Student: What is the target, and where does the binder sit on it?

Tutor: It is the damage-inducible protein DinB from Bacillales. The site is mostly helical, mixing hydrophobic side chains with charged ones. Every structure and binding effect discussed here is inferred by computation rather than measured.

Student: Here is the target sequence: MSTQILKNYEYHVWANKRVFTRLEELPEEILLQELSDVFPTIHAGLVHIYRVDTVWLSGMKGNSYEQIRELIVTVEEKTKGKSLKQLEAAFLELAEAYRTFLNSDVDWQAMKDFPNPKYGVLHASIEELIQHVVNHGTYHRGNITSMLRQLGHAGVSSDYVFYLYDVNK

And this is the starting minibinder, 72 residues long: MTLDELKQRLRDAGYDVSKPAFQAFFEELARISKNGRLPRDDAMSAGAKMYRASDKEGQDAVIAVMFILIFS

Computed backbone of the complex, before any changes:
């Protein structure tokens, strides 16, 4: 089993935490300040990362389409109007669910099929899907950092190299 | 994305968007559109609300839309 996959996922958690820590230093209303950007608000950006991470975990666990459709609705209900602290708590719960899954008897090379109405069926291994989760989070944390700067606040570096400085001492 | 682009993606995926179940949700999405564009998170939130208020056909239509929004 590759410890690099687990390390990459822990980077994803570490990077999310840095964003939450930065946002905690700022007035809460900044989360809902509207921008003309990829996301209309920072809150929306955080929810998008959470939503997509939740759906991928469900799919990797082999949940049916019916289970995933209910989960999508539940995620929207759980995240609408939530404070920064409530969103961070949701991210932490999700990270624990990921850790439970990743520390089980996961076959990293197991191919999974993910239907998509536009792009057809995705065939990918669990290992590849974890890489996607990490990459997708990284992409959107870049959006959030840019939004902070547009609002007149310093961003936060969540680049992978800074994670390495922390963990490879 | 615009509402028209969303409808086209649904048609491309094989859905009959003229059905009343789809039209009901499109009316809600039109109400929340800003300058012809759908705010993704508002559309997802509206979808969750409509899902809970709908019968099976409405639920299927709403989920089809939400799946496209997630991956767009």
């Amino acid at each position: 089993m590759s410890t690099q996959i687990l390390k990459n996922y822990e980077y994803h958690v570490w990077a999310n935490k840095r964003v939450f820590t930065r946002l905690e230093e700022l007035p809460e209303e900044i989360l809902l300040q509207e921008l003309s950007d990829v996301f209309p608000t920072i809150h929306a950006g955080l929810v998008h990362i959470y939503r997509v991470d939740t759906v991928w975990l469900s799919g990797m666990k082999g949940n049916s389409y019916e289970q995933i459709r209910e989960l999508i609705v539940t995620v929207e209900e759980k995240t609408k109007g939530k404070s920064l602290k409530q969103l961070e708590a949701a991210f932490l719960e999700l990270a624990e669910a990921y850790r439970t899954f990743l520390n089980s008897d996961v076959d990293w090379q197991a191919m999974k099929d993910f239907p998509n109405p536009k792009y057809g069926v995705l065939h990918a291994s669990i290992e590849e899907l974890i890489q996607h989760v990490v990459n997708h989070g990284t992409y959107h944390r870049g959006n959030i950092t840019s939004m902070l700067r547009q609002l007149g606040h310093a961003g936060v570096s969540s680049d992978y190299v800074f994670y390495l400085y922390d963990v490879n001492k | 994305m615009t509402l028209d682009e969303l409808k086209q993606r649904l048609r491309d995926a094989g859905y009959d968007v003229s059905k009343p179940a789809f039209q009901a949700f499109f009316e809600e999405l039109a109400r929340i559109s800003k300058n012809g564009r759908l705010p993704r998170d508002d559309a997802m939130s509206a979808g969750a609300k409509m899902y809970r208020a709908s019968d099976k056909e409405g639920q299927d239509a709403v989920i089809a839309v939400m799946f496209i929004l997630i991956f767009s």

What does Y51M do in the binder's third helix?

Tutor: Predicted binding is weaker. The tyrosine hydrogen-bonds to the target's R69 and E70 and rests against E70 and V73. Methionine keeps only the V73 contact, suggesting that this partly charged patch suits a ring with a polar tip. The start remains the working design.

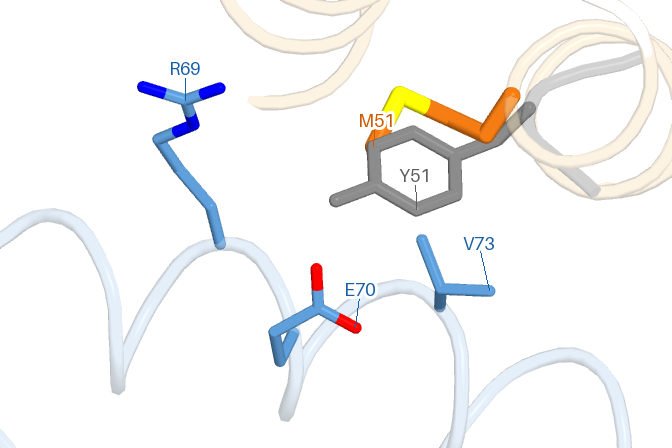
Binder mutation Y51M, with the old side chain gray, the new one orange, and target R69, E70 and V73 blue. Each close-up shows one of several predicted models, with close polar atoms joined by dashes; the text goes by what most predictions agree on, which may be fewer bonds.

Student: What about its neighbor, with R52P?

Tutor: Computed binding goes down sharply. The arginine forms salt bridges with target E70 and E77 and lies against V73, whereas the proline design has no reliable placement. Proline removes the charge and probably disturbs helix 3 too.

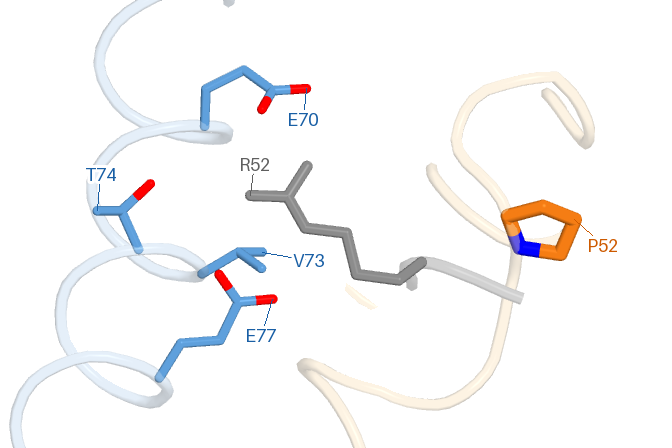
R52P laid onto the earlier design's pose, beside target E70, V73, T74 and E77.

Student: How do A13L, K34R, K56Q and Q59N fare together?

Tutor: Predicted binding is about the same, so they are not kept. Binder L13 touches target P117 as alanine did, while R34 loses the lysine's salt bridge to target E34. In helix 4, Q56 removes a positive charge near target R69, and N59 loses a glancing contact with it. Binder R9 gains hydrogen bonds to the backbone of target P117 and K118. Gains and losses may cancel.

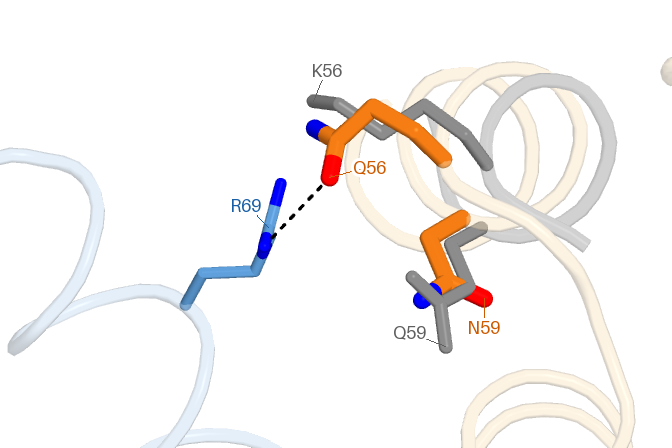
K56Q and Q59N near target R69.

Student: And I32V, S33E, K34R and M50F?

Tutor: This design is roughly level by the score, and the start stays. Binder positions 32, 33 and 50 have no lasting contact with the target before or after. This time R34 preserves the loop's salt bridge to target E34, so the interface hardly changes.

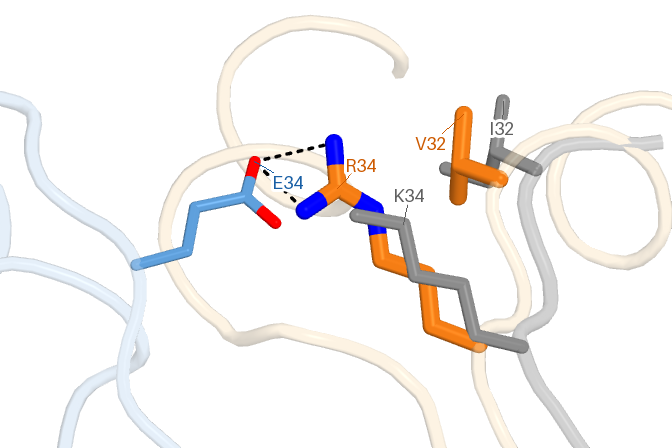
K34R and I32V, shown with target E34.

Student: What happens with M44K, A48L, I63L and F71Y?

Tutor: Predicted binding is far weaker. In the working design, binder M44 meets target R51 and E76, A48 meets V73 and E76, I63 meets Y65 and R69, and F71 meets W56. The new design has no dependable pose. Added charge, bulk or polarity could each be responsible, but their effects cannot be separated.

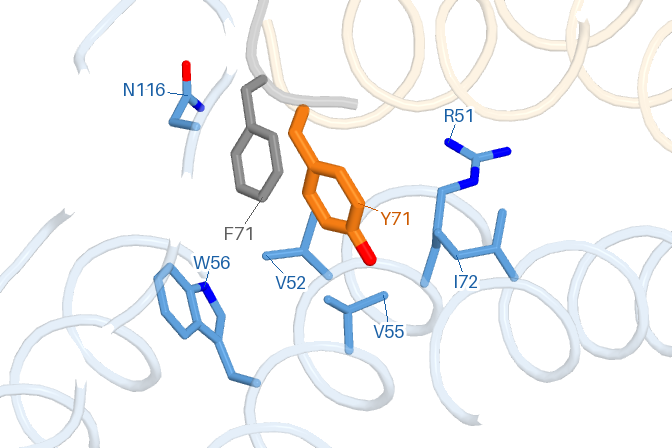
F71Y laid onto the earlier design's pose, among target residues including V52, V55 and W56.

Student: What does M44S do alone?

Tutor: It is inferior by the score. Methionine reaches from helix 3 to target R51 and E76, but the short serine reaches only E76. Binder S45 gains a backbone hydrogen bond to target E76, while binder R40 loses its hydrogen bond to target H48, and binder Y51 and R52 lose some packing. Position 44 seems to need more nonpolar surface.

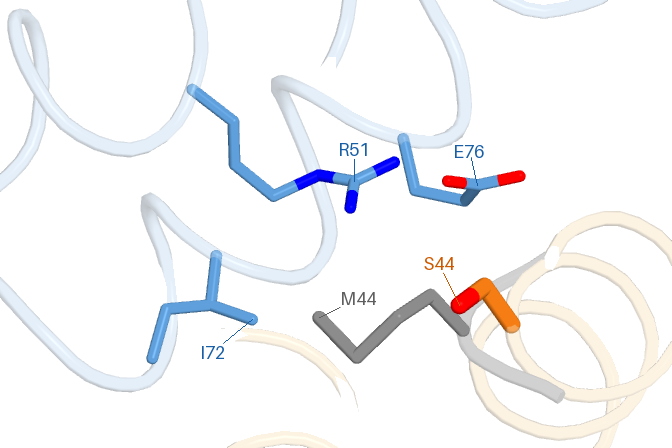
M44S beside target R51, I72 and E76.

Student: And M44L?

Tutor: Computed binding goes up, and this becomes the working design. Leucine lies against target R51 and E76 just as methionine did, while binder A48 and R52 lose packing against target E76 and E77, respectively. The contacts therefore don't explain the gain. Perhaps the less flexible leucine fits the hydrocarbon stems of those charged side chains at a lower entropic cost.

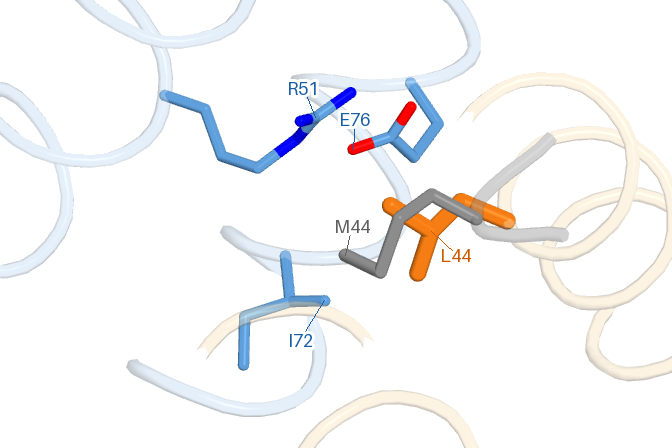
M44L beside target R51, I72 and E76.

Student: What about S45W, next along the helix?

Tutor: Predicted binding is stronger, so W45 joins L44 in the working design. Serine touched and hydrogen-bonded to target K80. Tryptophan gives up that bond but spreads across target E76, E77 and K80, and its broad ring plausibly covers their stems. Binder D42 also gains a salt bridge to target K80.

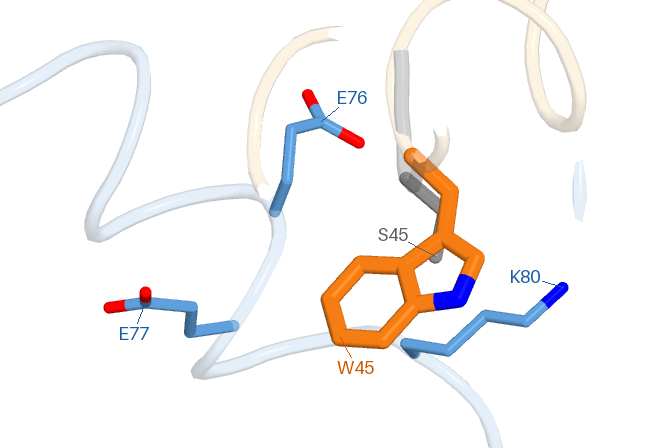
S45W with target E76, E77 and K80.

Student: How does a design with R9Q, A13L, L44T and R52A do?

Tutor: It is far inferior by the score, with no trustworthy placement. It replaces binder R9, which lay against target K118, and shortens the side chain lying on target R51 and E76. It also removes the arginine that paired with target E70 and E77. Those last changes look costly, though neither is isolated here.

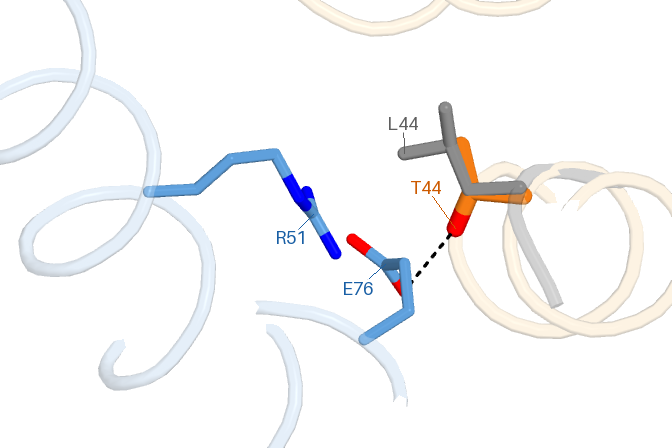
L44T beside target R51 and E76.

Student: What about R40K, A48Y, D60N and I70V?

Tutor: Computed binding goes down a long way. Binder Y48 adds packing and a hydrogen bond to target E77, and V70 still meets target R51 and I72. However, binder K40 loses the arginine's hydrogen bond to target H48, and N60 loses the aspartate's salt bridge to target R69. Binder W45 also parts from target E77, and binder R52 from target E70, so the tyrosine may be crowding its neighbors.

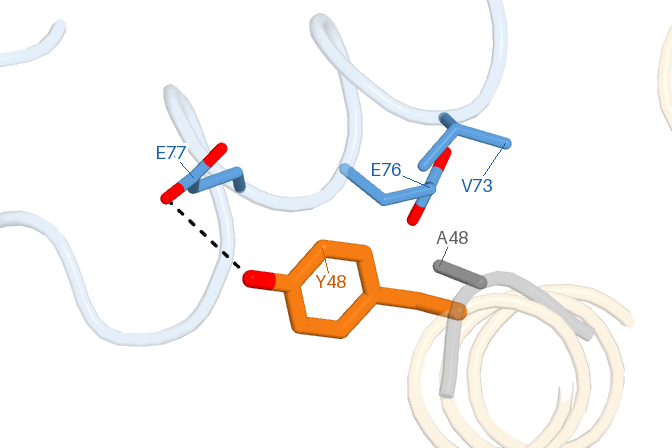
A48Y with target V73, E76 and E77.

Student: What does P39T do in the loop before helix 3?

Tutor: Predicted binding is essentially unchanged, and the proline stays. Threonine touches target P40, where proline made no stable contact, and binder Y15 and F67 pick up target P117. The salt bridge from binder D42 to target K80 disappears, possibly offsetting these additions.

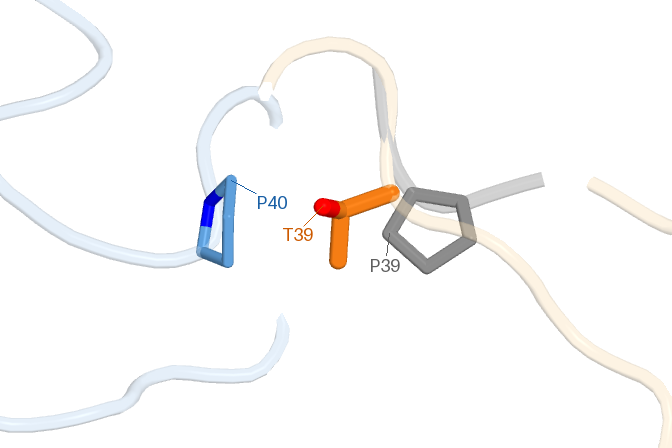
P39T near target P40.

Student: And I32V, D60E, I63A and I68D?

Tutor: This design is superior by the score, and all four mutations enter the working design. Binder V32 stays off the target. In helix 4, E60 only grazes target R69, giving up the salt bridge, A63 keeps target R69 but loses I72, and D68 drops the isoleucine's contact with target P117. Meanwhile, binder Y51 and R52 regain packing against target E70 and V73, respectively. Helix 3 may settle better, but the local losses don't explain the gain, and no single mutation can take the credit.

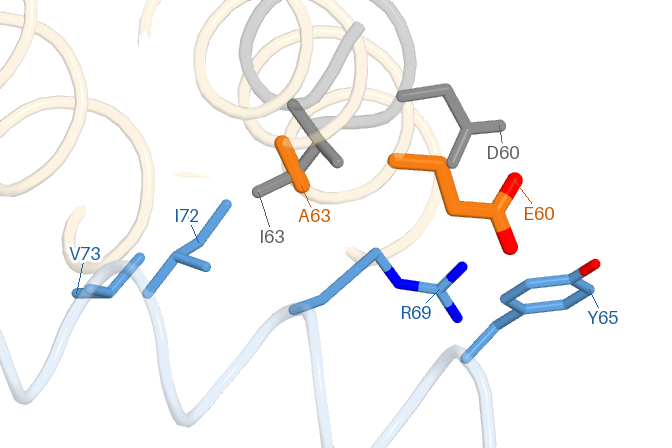
I63A and D60E with target Y65, R69, I72 and V73.

Student: What happens with W45S in this background?

Tutor: Predicted binding is much weaker, so tryptophan stays. Serine keeps target K80 but loses E76 and E77, and binder A48 also loses target E76. A new hydrogen bond from binder R52 to target T74 does not compensate. This single reversal is good evidence that the large ring matters.

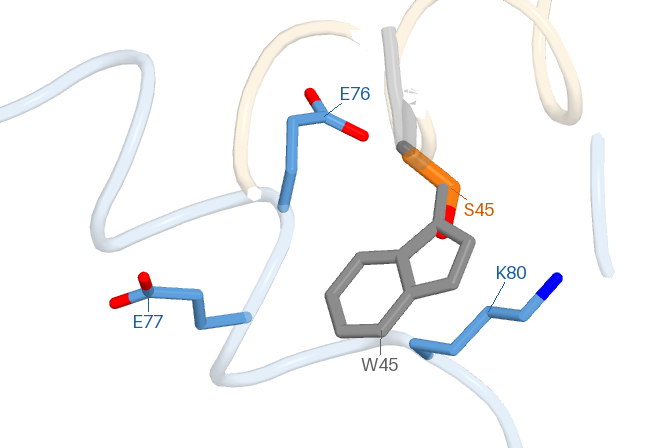
W45S with target E76, E77 and K80.

Student: How about A13P, L44F, Y51F and E60Y?

Tutor: Computed binding goes down steeply, and no convincing pose emerges. Binder F51 lacks the hydroxyl for a hydrogen bond to target E70, and proline may distort helix 1 near target P117. The rings at binder positions 44 and 60 add bulk near target R51 and R69. Any of these could contribute.

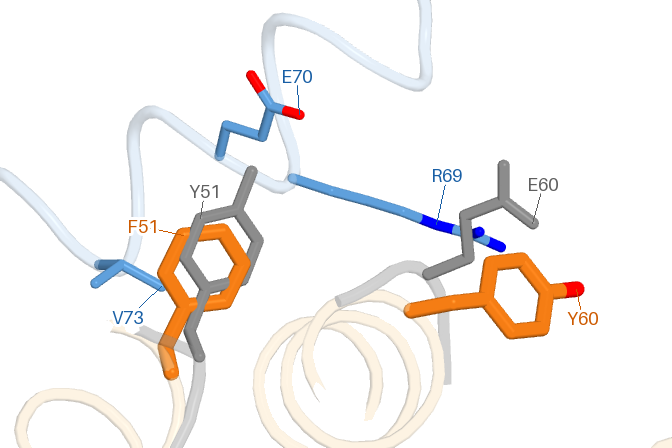
Y51F and E60Y with target R69, E70 and V73.

Student: What do L44N, W45D, K56H and I70W give?

Tutor: The design is greatly inferior by the score and cannot be placed reliably. Binder K56 had no regular target contact, but L44 and W45 supplied packing that small polar residues probably cannot. Binder D45 would also face the target's acidic E76 and E77, and W70 may be too large for the isoleucine's spot against target R51 and I72.

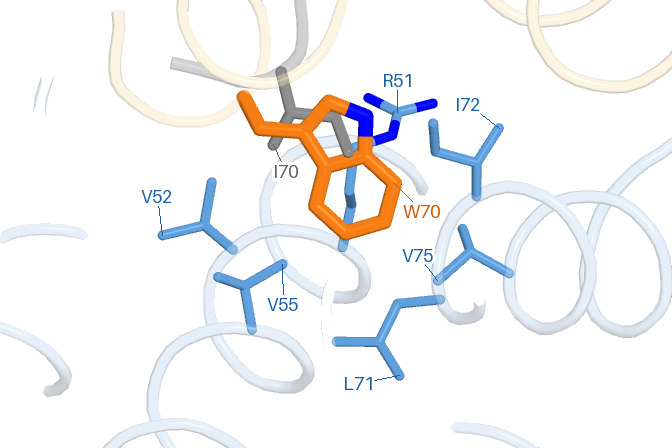
I70W among target residues including R51, V52, V55 and I72.

Student: And Y51K, E60D, A63M and F71L?

Tutor: Predicted binding is far weaker, and the pose is uncertain. The binder loses the Y51 ring from target R69, E70 and V73, and the F71 ring from target V52, V55 and W56. That is a plausible cause, although the mutations at binder positions 60 and 63, both near target R69, may also contribute.

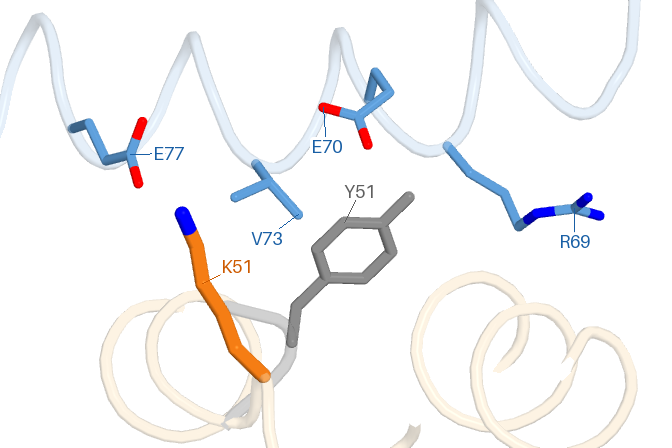
Y51K laid onto the earlier design's pose, beside target R69, E70, V73 and E77.

Student: Which design comes out best overall?

Tutor: The working design carrying I32V, M44L, S45W, D60E, I63A and I68D. Its predicted binding is far stronger than the start's, and its interface is modelled with confidence. Its sequence is: MTLDELKQRLRDAGYDVSKPAFQAFFEELARVSKNGRLPRDDALWAGAKMYRASDKEGQEAVAAVMFDLIFS

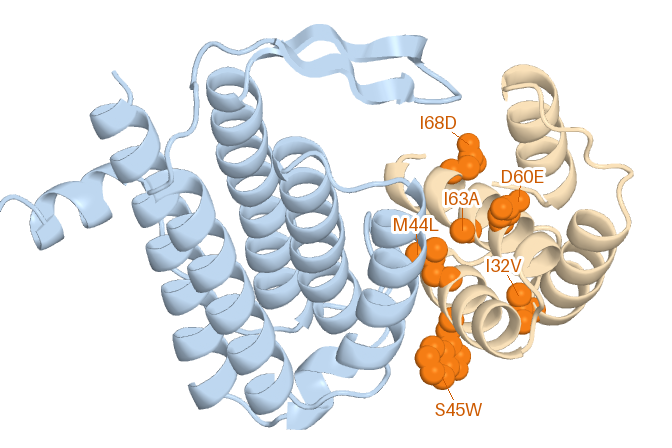
The whole final complex, with the target pale blue, the binder pale orange, and side chains that differ from the start as orange spheres.

Student: So what does this target want from a binder?

Tutor: The predictions favor a helix 3 that lays nonpolar surface over the target's long charged side chains. Single mutations support leucine at binder position 44 against target R51 and E76, and tryptophan at 45 across target E76, E77 and K80. They also support tyrosine at 51, hydrogen-bonding to target E70. Binder R52 pairs with target E70 and E77, though its only isolated replacement is proline.

Other contacts persist without being tested alone. Binder R40 hydrogen-bonds to target H48, binder D41 pairs with target R51, and the binder's small A48 sits against target V73 and E76. From helix 4, binder M66 and I70 cover target I72, while binder F71 meets the target's hydrophobic V52, V55 and W56.

The predictions disfavor serine at binder position 44 or 45, methionine at 51 and proline at 52. More tentatively, since the evidence comes from combined mutations, they argue against bulk at 48 or 70, an acid at 45, and replacing the phenylalanine at 71.